Target, biotin--[acetyl-CoA-carboxylase] ligase from Archaea (possibly one domain of it): MKFEIRRYKEVESTNDVAKELAMEGASEGTTVIAEKQTKGRGRYGKQWISPEGGVYLSIVLRPKIDPEESPKITFIAGVAVAKAIRELYNIDAKIKWPNDVLIREKKVCGILTEIKVTDLVNFVILGIGINANVKVEEFPREIREGATSLMKEVGKEIDIDKLIDKVLKNIEFYYSIFKKDGFDRILQEWSKLSATLWRKVRITTKSGTVEGTAIGIDKNGSLIVETSERKIERVIAGECFHL

Starting binder, a nanobody (VHH): QVQLVESGGGLVQAGDSLRLSCAASGRTDSIYFMAWFRQAPGKEREFVAAILWLFDVTYYADSVRGRFTISKDNAKNTVNLRMNSLKSEDTAIYYCAALEFTLKKDLPIEEIYLYWGQGTQVTVSS

Here is the predicted structure of the unmutated complex.
């Protein structure tokens, strides 16, 4: 896969720009990068705060997968970003299921995967937001204490282009492994980087709340939770809170 | 399908070391994790240590990190827990657990099973 970079100063959402390009037939690897977003999105209708200084990018992917396999792309991105941070800055970046990258329990990166389906997945928009040189103290109060930035953790301004290059190289590497050898190797790398496995968690889903010990990830990226009754529950999607 | 047999429990003094073993038998080629849990009287069962079977990646509860070591013996399908610098608060029944993924020909998704051993008592006297 080769990346075809489209740079913007400001967009509403890089995912929306990438989706429009994909609908017009843009090839796999088409990558939208913006310096800021005015309507950055997180999961479940939440906003991703996207001031100048962060990394905001979206990649068009065209994997041959069923819709229920789309969470696997989020795992690829989590591994790619966590590894990039570790390799560039020697910082213990970990992954919170399903889509957050953390440094010392604080969110530094969010991942939002959106799909277009006909019979199979037509394309995937892989959105990645990284708090690189952002000032977390200027974030809305309700998310400020749970957030960090690479600038804050490193103690100096970081080279955004170097970070983007490393993230894209890691995505290419792990996406090629996924296409060739399947999800098992991605899941193994993800497990090594997990902040969620073997932790007490509460997951809020559309159908209610699941609480227990996170003991595994299934072949499609669902969280496996051991409840207090020596039973397991399989959670496909939800908001995970580490307890 | 998977059967777990713990061994190595006993009575020891604070500061001593002890080694627990858990042997897995049956259909062991689909084990994903093996883990140790413990339960002291009047307390909830708590996680102690786990190992990702294929790659020897290990996880520890904060209360045991640096004192306990989980390892595996592939030849015998056995997971071991070496417990050093034991404290009275380590007194508990220790349970082995295994998480298995099983594919069946007629199912589009894997079946997931969590197996438990019967437990082995560890008592640490002051």
């Amino acid at each position: 896969m080769k990346f075809e970079i489209r740079r913007y100063k400001e967009v509403e959402s890089t995912n929306d720009v990438a989706k429009e390009l994909a609908m017009e037939g843009a090839s796999e690897g088409t990558t939208v990068i913006a310096e800021k977003q005015t309507k950055g999105r997180g999961r479940y209708g939440k906003q991703w705060i996207s001031p100048e200084g962060g990394v905001y990018l979206s990649i068009v992917l065209r994997p041959k997968i069923d819709p229920e396999e789309s969470p696997k792309i989020t795992f690829i991105a989590g591994v790619a970003v966590a590894k990039a941070i570790r390799e560039l800055y020697n910082i213990d970046a970990k992954i919170k299921w399903p889509n957050d990258v953390l440094i010392r329990e604080k969110k530094v990166c969010g991942i939002l995967t959106e799909i277009k389906v006909t019979d199979l997945v037509n394309f995937v928009i892989l959105g990645i937001g990284i708090n690189a040189n952002v000032k977390v103290e200027e974030f809305p109060r309700e998310i400020r204490e749970g957030a960090t930035s690479l600038m804050k953790e490193v103690g100096k301004e970081i080279d955004i282009d170097k970070l983007i290059d490393k993230v894209l190289k890691n995505i290419e590497f792990y996406y090629s492994i996924f296409k060739k050898d399947g999800f098992d190797r991605i899941l193994q790398e993800w497990s090594k980087l997990s902040a969620t496995l073997w932790r007490k968690v509460r997951i809020t889903t559309k159908s209610g709340t699941v609480e227990g010990t996170a003991i595994g990830i299934d072949k499609n990226g669902s969280l496996i939770v051991e409840t207090s009754e020596r039973k397991i529950e399989r959670v496909i999607a939800g908001e995970c809170f580490h307890l | 399908q998977v059967q777990l047999v713990e061994s190595g429990g006993g009575l020891v003094q604070a500061g001593d070391s002890l080694r627990l073993s858990c042997a897995a038998s049956g259909r062991t080629d689909s084990i994903y994790f093996m883990a140790w849990f413990r339960q002291a009287p009047g307390k909830e069962r708590e996680f102690v240590a786990a190992i990702l079977w294929l790659f020897d990646v290990t996880y520890y509860a904060d209360s045991v990190r640096g004192r306990f070591t989980i390892s595996k013996d592939n030849a015998k399908n056995t997971v071991n827990l070496r417990m050093n610098s034991l404290k009275s608060e380590d007194t508990a029944i220790y349970y082995c657990a295994a998480l298995e993924f099983t594919l069946k020909k007629d199912l589009p998704i894997e079946e997931i099973y969590l197996y438990w051993g019967q437990g082995t008592q560890v008592t640490v006297s002051s």

The structures and the binding outcomes below were all computed, not measured. Residues are numbered sequentially along each chain, so antibody numbering schemes don't apply.

The site combined helix residues (Asp184, Leu187, Gln188, Ser191, Lys192), strand residues (including Trp198, Ile215, Ile217, Ile224, Glu226 and Ile232) and loop residues such as Leu197, Lys219 and Arg230. In the starting model, the binder's Phe33, Ala35, Phe37, Phe47, Ala50 and Tyr59 gathered around the target's Trp198. CDR2 also reached the helices through Phe55 and Val57. CDR3 covered the strands with Leu99, Phe101, Ile112 and Leu114, while Pro108 and Glu110 met target Lys219. Framework Arg45 formed a salt bridge with target Glu226.

Each variant was compared with the reference, meaning the best design so far.

## Variant 1: p.Ala50Ile, p.Ile112Met, p.Leu114Tyr

This variant made one change in CDR2 and two in CDR3. Together they were predicted to be strongly harmful, so the starting design remained the reference. Ala50 had touched target Trp198, Ile112 had covered Ile224, Ile232 and Arg234, and Leu114 had sat against Ile215, Glu226 and Ile232. The variant's placement on the target was too uncertain to read new contacts. With three changes made at once, the loss can't be pinned on any one of them from this result.

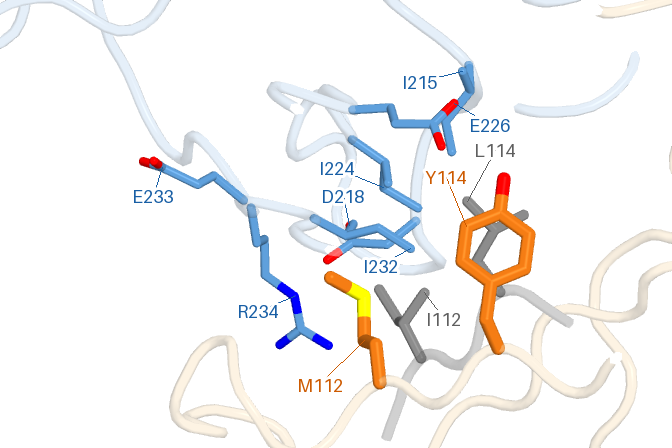
p.Leu114Tyr and p.Ile112Met near target residues Ile215, Ile224, Glu226, Ile232 and Arg234, with the old side chains in gray, the new ones in orange and the target's residues in blue. Here and below, any dashes link polar atoms that lie close in one sampled model; the text goes by what most predictions agree on, which may be fewer bonds.

## Variant 2: p.Tyr59Leu

Predicted binding was weaker with this CDR2 change, and the reference stayed as it was. The Tyr59 side chain had hydrogen-bonded to the backbone of target Ser191 and packed against Leu197 and Trp198. Leu59 kept only the Trp198 contact. Nearby Phe55 gained contacts with target Asp184 and Leu187, but these evidently didn't compensate. A likely reason is that leucine's side chain cannot form hydrogen bonds.

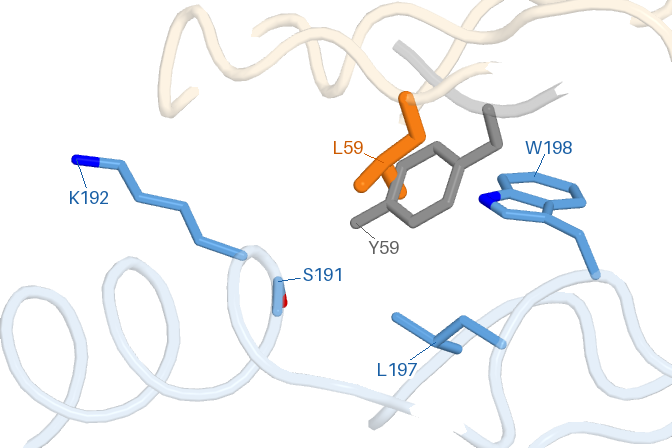
p.Tyr59Leu with target residues Ser191, Lys192, Leu197 and Trp198.

## Variant 3: p.Ala50Ile

Tested alone, this CDR2 change brought a large predicted loss, and the reference was kept. Ala50 had been a small residue resting on target Trp198. With Ile50, the model gave no dependable placement, so its contacts are unknown. Isoleucine is bulkier, and the space beside Trp198 may have been too tight for it. The result also shows that this change was enough to do serious predicted damage without the other two from the first variant.

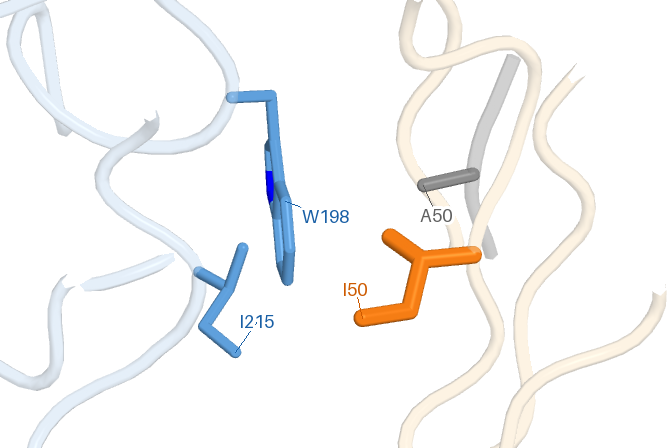
p.Ala50Ile beside target residues Trp198 and Ile215.

## Variant 4: p.Pro108Trp

This CDR3 change was predicted to diminish binding severely, so the reference didn't move. Pro108 had contributed a hydrogen bond from its own backbone to target Lys219. No trustworthy position emerged for the tryptophan variant, so the fate of that bond can't be read. The much larger side chain may have been hard to accommodate, though the contacts alone don't prove it.

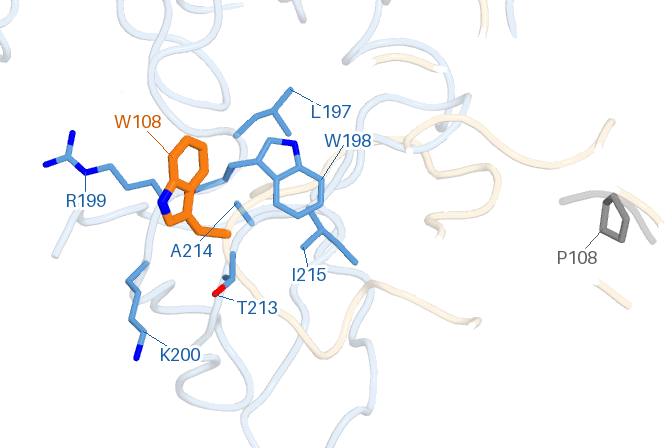
p.Pro108Trp laid onto the earlier design's pose, with target residues Leu197, Trp198, Arg199, Lys200 and Ile215 among those drawn.

## Variant 5: p.Ile109Gln

Changing this CDR3 residue was predicted to be very harmful, and the reference was retained. Ile109 had made only slight contact with target Lys219, so its old contacts don't explain such a large drop. The modelled complex became too unsure to show what Gln109 did. One possibility is that a polar side chain suited this position poorly.

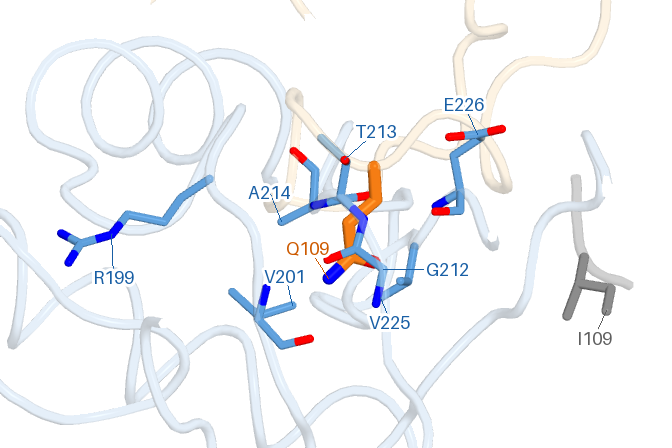
p.Ile109Gln laid onto the earlier design's pose, near target residues Arg199, Val201, Thr213, Val225 and Glu226.

## Variant 6: p.Ala50Phe

Predicted binding was far weaker, and the reference again stayed put. This was the Trp198-facing CDR2 position already tried with isoleucine. Phenylalanine could in principle stack on the target's tryptophan, but the model didn't support any reliable arrangement. As with isoleucine, size is the plausible problem: both replacements were much larger than alanine.

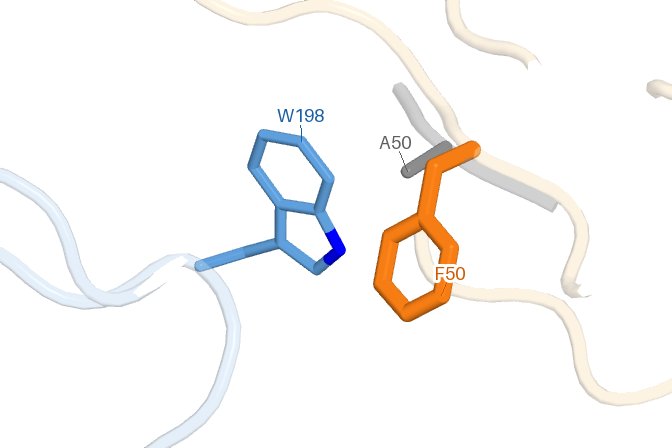
p.Ala50Phe beside target residue Trp198.

## Variant 7: p.Phe101Asn

This CDR3 change was predicted to be harmless, with binding about level, so the reference was not replaced. Phe101 had packed against target Ile217, Asp218 and Ile224, whereas Asn101 had no lasting contact. The binder also shifted. Pro108 and Glu110 lost their contacts with target Lys219, while Leu107 gained a backbone hydrogen bond to Arg234 and Ile109 moved against Ile232 and Glu233. The new contacts may have offset the lost ones.

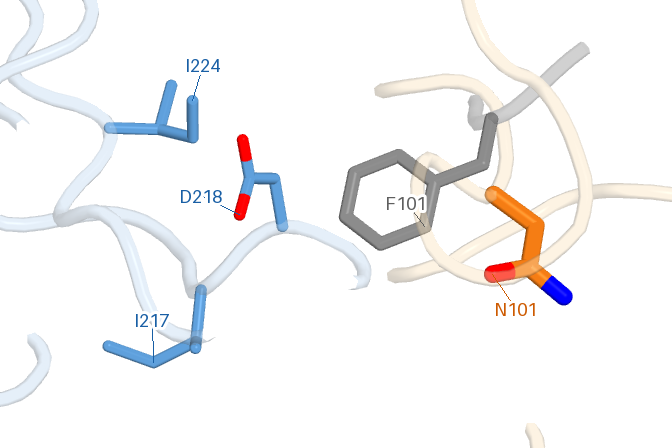
p.Phe101Asn near target residues Ile217, Asp218 and Ile224.

## Variant 8: p.Ile109Arg

A large predicted loss followed this change, leaving the reference in place. At the same CDR3 position as the glutamine change, Ile109 had only grazed target Lys219. Arg109 couldn't be placed dependably, so no replacement contact can be described. Both glutamine and arginine are polar, which fits the idea that this position prefers a hydrophobic side chain.

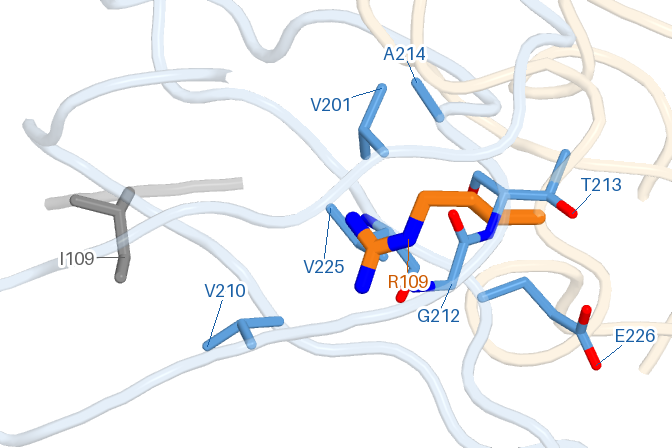
p.Ile109Arg laid onto the earlier design's pose, near target residues Val201, Val210, Thr213, Val225 and Glu226.

## Variant 9: p.Val57Thr

Binding was predicted to be essentially unchanged, so the reference was kept. Val57, in CDR2, had packed against target Lys192, and Thr57 did the same. The two side chains are similar in size, which probably explains the small effect. The backbone hydrogen bond from Pro108 to target Lys219 disappeared, with no clear predicted cost.

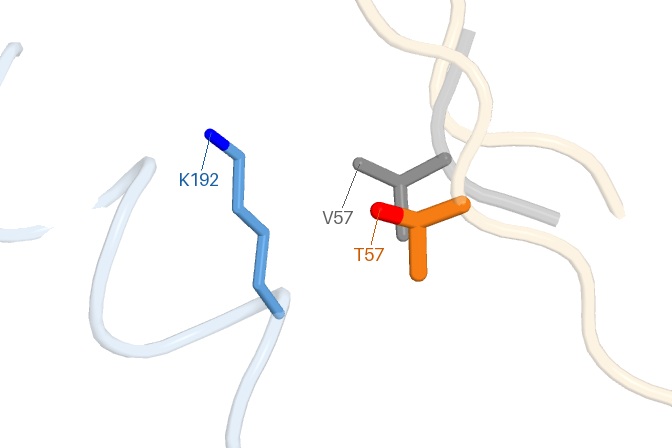
p.Val57Thr with target residue Lys192.

## Variant 10: p.Leu52Ala

This CDR2 change was also predicted to be neutral, and the reference stood. Leu52 had made only marginal contact with target Ser191, and Ala52 made no steady contact at all. Shortening the side chain therefore gave up little at the interface.

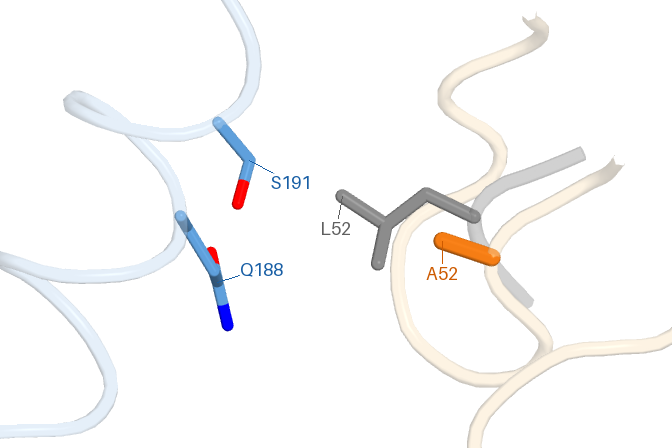
p.Leu52Ala near target residues Gln188 and Ser191.

## Variant 11: p.Leu99Tyr

The change was predicted to be harmful, and the reference was left alone. Leu99, in CDR3, had packed against target Ile215. The tyrosine variant had no clear binding position, so its contacts can't be compared. Tyrosine's larger, more polar side chain may have suited that hydrophobic neighbor less well.

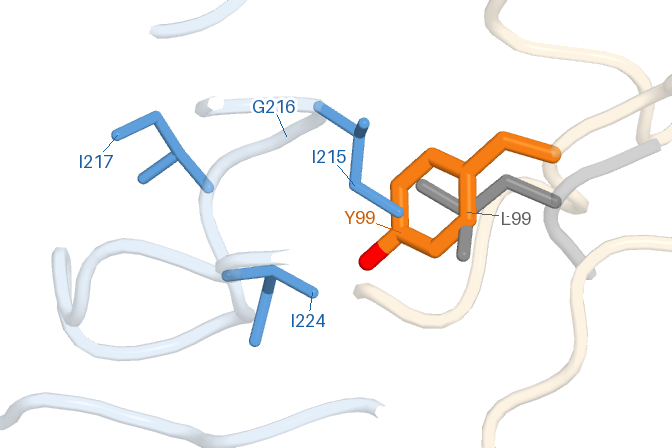
p.Leu99Tyr near target residues Ile215, Gly216, Ile217 and Ile224.

## Variant 12: p.Leu52Phe

Predicted binding was weaker, so the reference remained the same. That happened even though Phe52 touched more of the target than Leu52 had, reaching Ser191, Leu197 and Trp198. Elsewhere, Phe101 lost Ile217, while Pro108 and Glu110 lost their hydrogen bonds to Lys219. The bulkier ring may have gained local contact at the expense of CDR3.

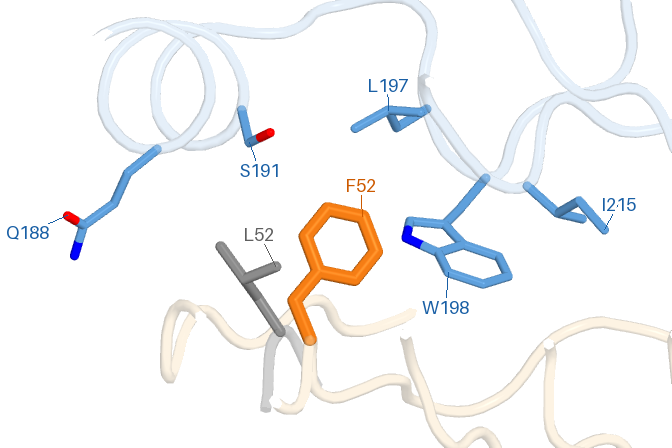
p.Leu52Phe near target residues Gln188, Ser191, Leu197, Trp198 and Ile215.

## Variant 13: p.Leu54Lys

This CDR2 change was predicted to boost binding, and the variant became the new reference. Leu54 had no steady contact with the target, whereas Lys54 formed a salt bridge with Asp184. The pairing of opposite charges probably helped. It came with losses: Glu44 no longer bridged to target Lys200, and Leu114 lost its contact with Ile215.

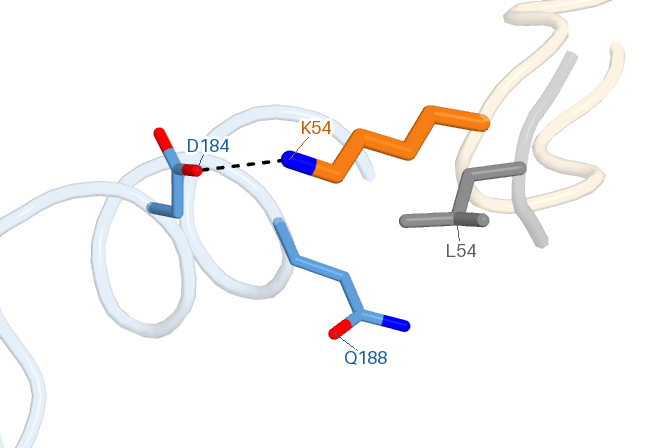
p.Leu54Lys with target residues Asp184 and Gln188.

## Variant 14: p.Val57Ile

Added to the Lys54 design, this change gave a further predicted gain and was carried forward as the reference. Val57 had packed against target Lys192 only, while Ile57 covered both Ser191 and Lys192. Isoleucine's slightly larger hydrophobic side chain likely provided the extra contact.

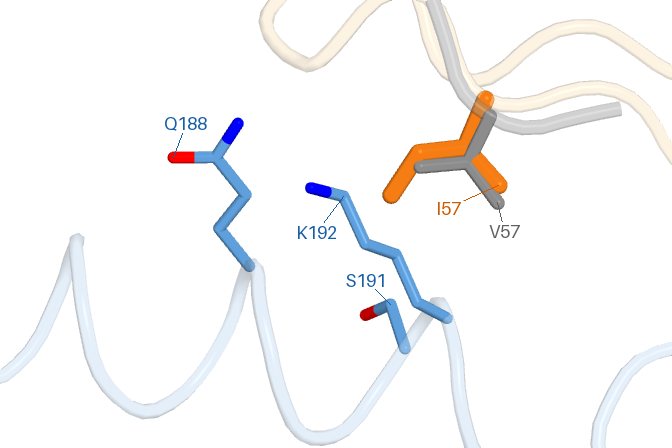
p.Val57Ile with target residues Gln188, Ser191 and Lys192.

## Variant 15: p.Phe33Ser, p.Leu52Met, p.Ile109Leu

Together, these changes in CDR1, CDR2 and CDR3 were predicted to be helpful, and the variant became the reference. Phe33 had packed against target Trp198 and Ile215, which Ser33 only brushed. Met52 gained firmer contact with Ser191, and Leu109 kept the contact with Arg234 that Ile109 had in the previous reference. Leu107 lost a backbone hydrogen bond to Lys219. Met52's added contact may have contributed, but the three effects were never separated.

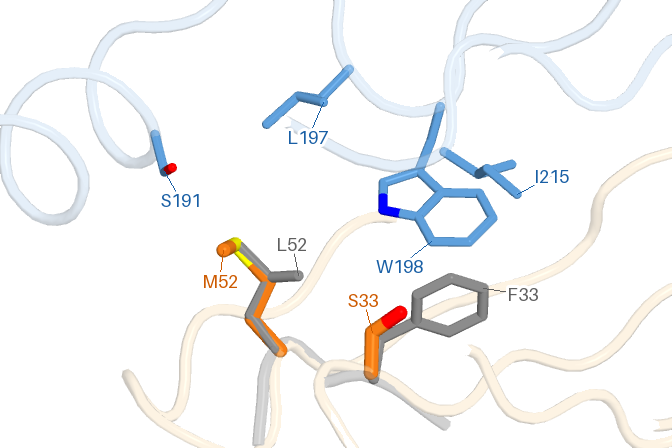
p.Phe33Ser and p.Leu52Met near target residues Ser191, Leu197, Trp198 and Ile215.

## The final design

The last variant was the overall best, with predicted binding far stronger than that of the starting design. It combined p.Phe33Ser, p.Leu52Met, p.Leu54Lys, p.Val57Ile and p.Ile109Leu.

Final binder: QVQLVESGGGLVQAGDSLRLSCAASGRTDSIYSMAWFRQAPGKEREFVAAIMWKFDITYYADSVRGRFTISKDNAKNTVNLRMNSLKSEDTAIYYCAALEFTLKKDLPLEEIYLYWGQGTQVTVSS

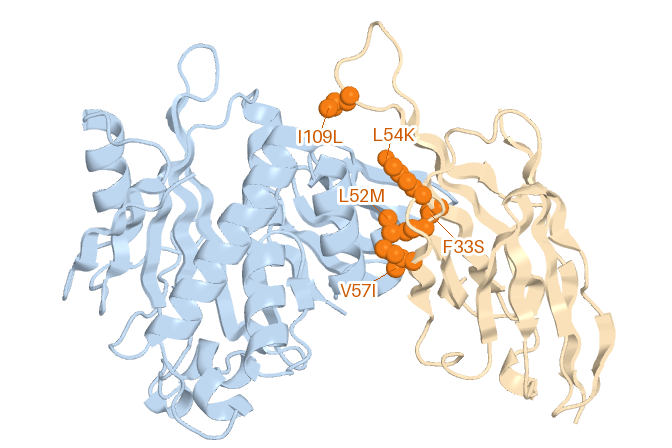
The whole final complex, with the target in pale blue, the binder in pale orange and the side chains that differ from the start shown as orange spheres.

## What this target wants from a binder

Around target Trp198, the predictions favored a small residue at 50: alanine stayed, and both isoleucine and phenylalanine were strongly disfavored. They also favored Tyr59, which combined aromatic contact with a hydrogen bond to the Ser191 backbone.

Along the helices, they favored a positive charge at 54 to meet Asp184 and a compact hydrophobic residue at 57, with isoleucine ahead of valine and threonine about equal to valine. At 52, alanine was tolerated and phenylalanine disfavored. Methionine appeared only in a helpful combination, so its own value is uncertain, as is that of Ser33.

In CDR3, the predictions favored leucine over tyrosine at 99, proline over tryptophan at 108, and a hydrophobic residue at 109, where glutamine and arginine were both strongly disfavored. Leu109 was compatible with a gain but never tested alone. Phe101 made good contacts, yet asparagine cost little, so that position looks more forgiving. Ile112 and Leu114 covered the strands in the final model, but their replacements were tested only alongside the harmful Ala50 change, so their individual importance remains open.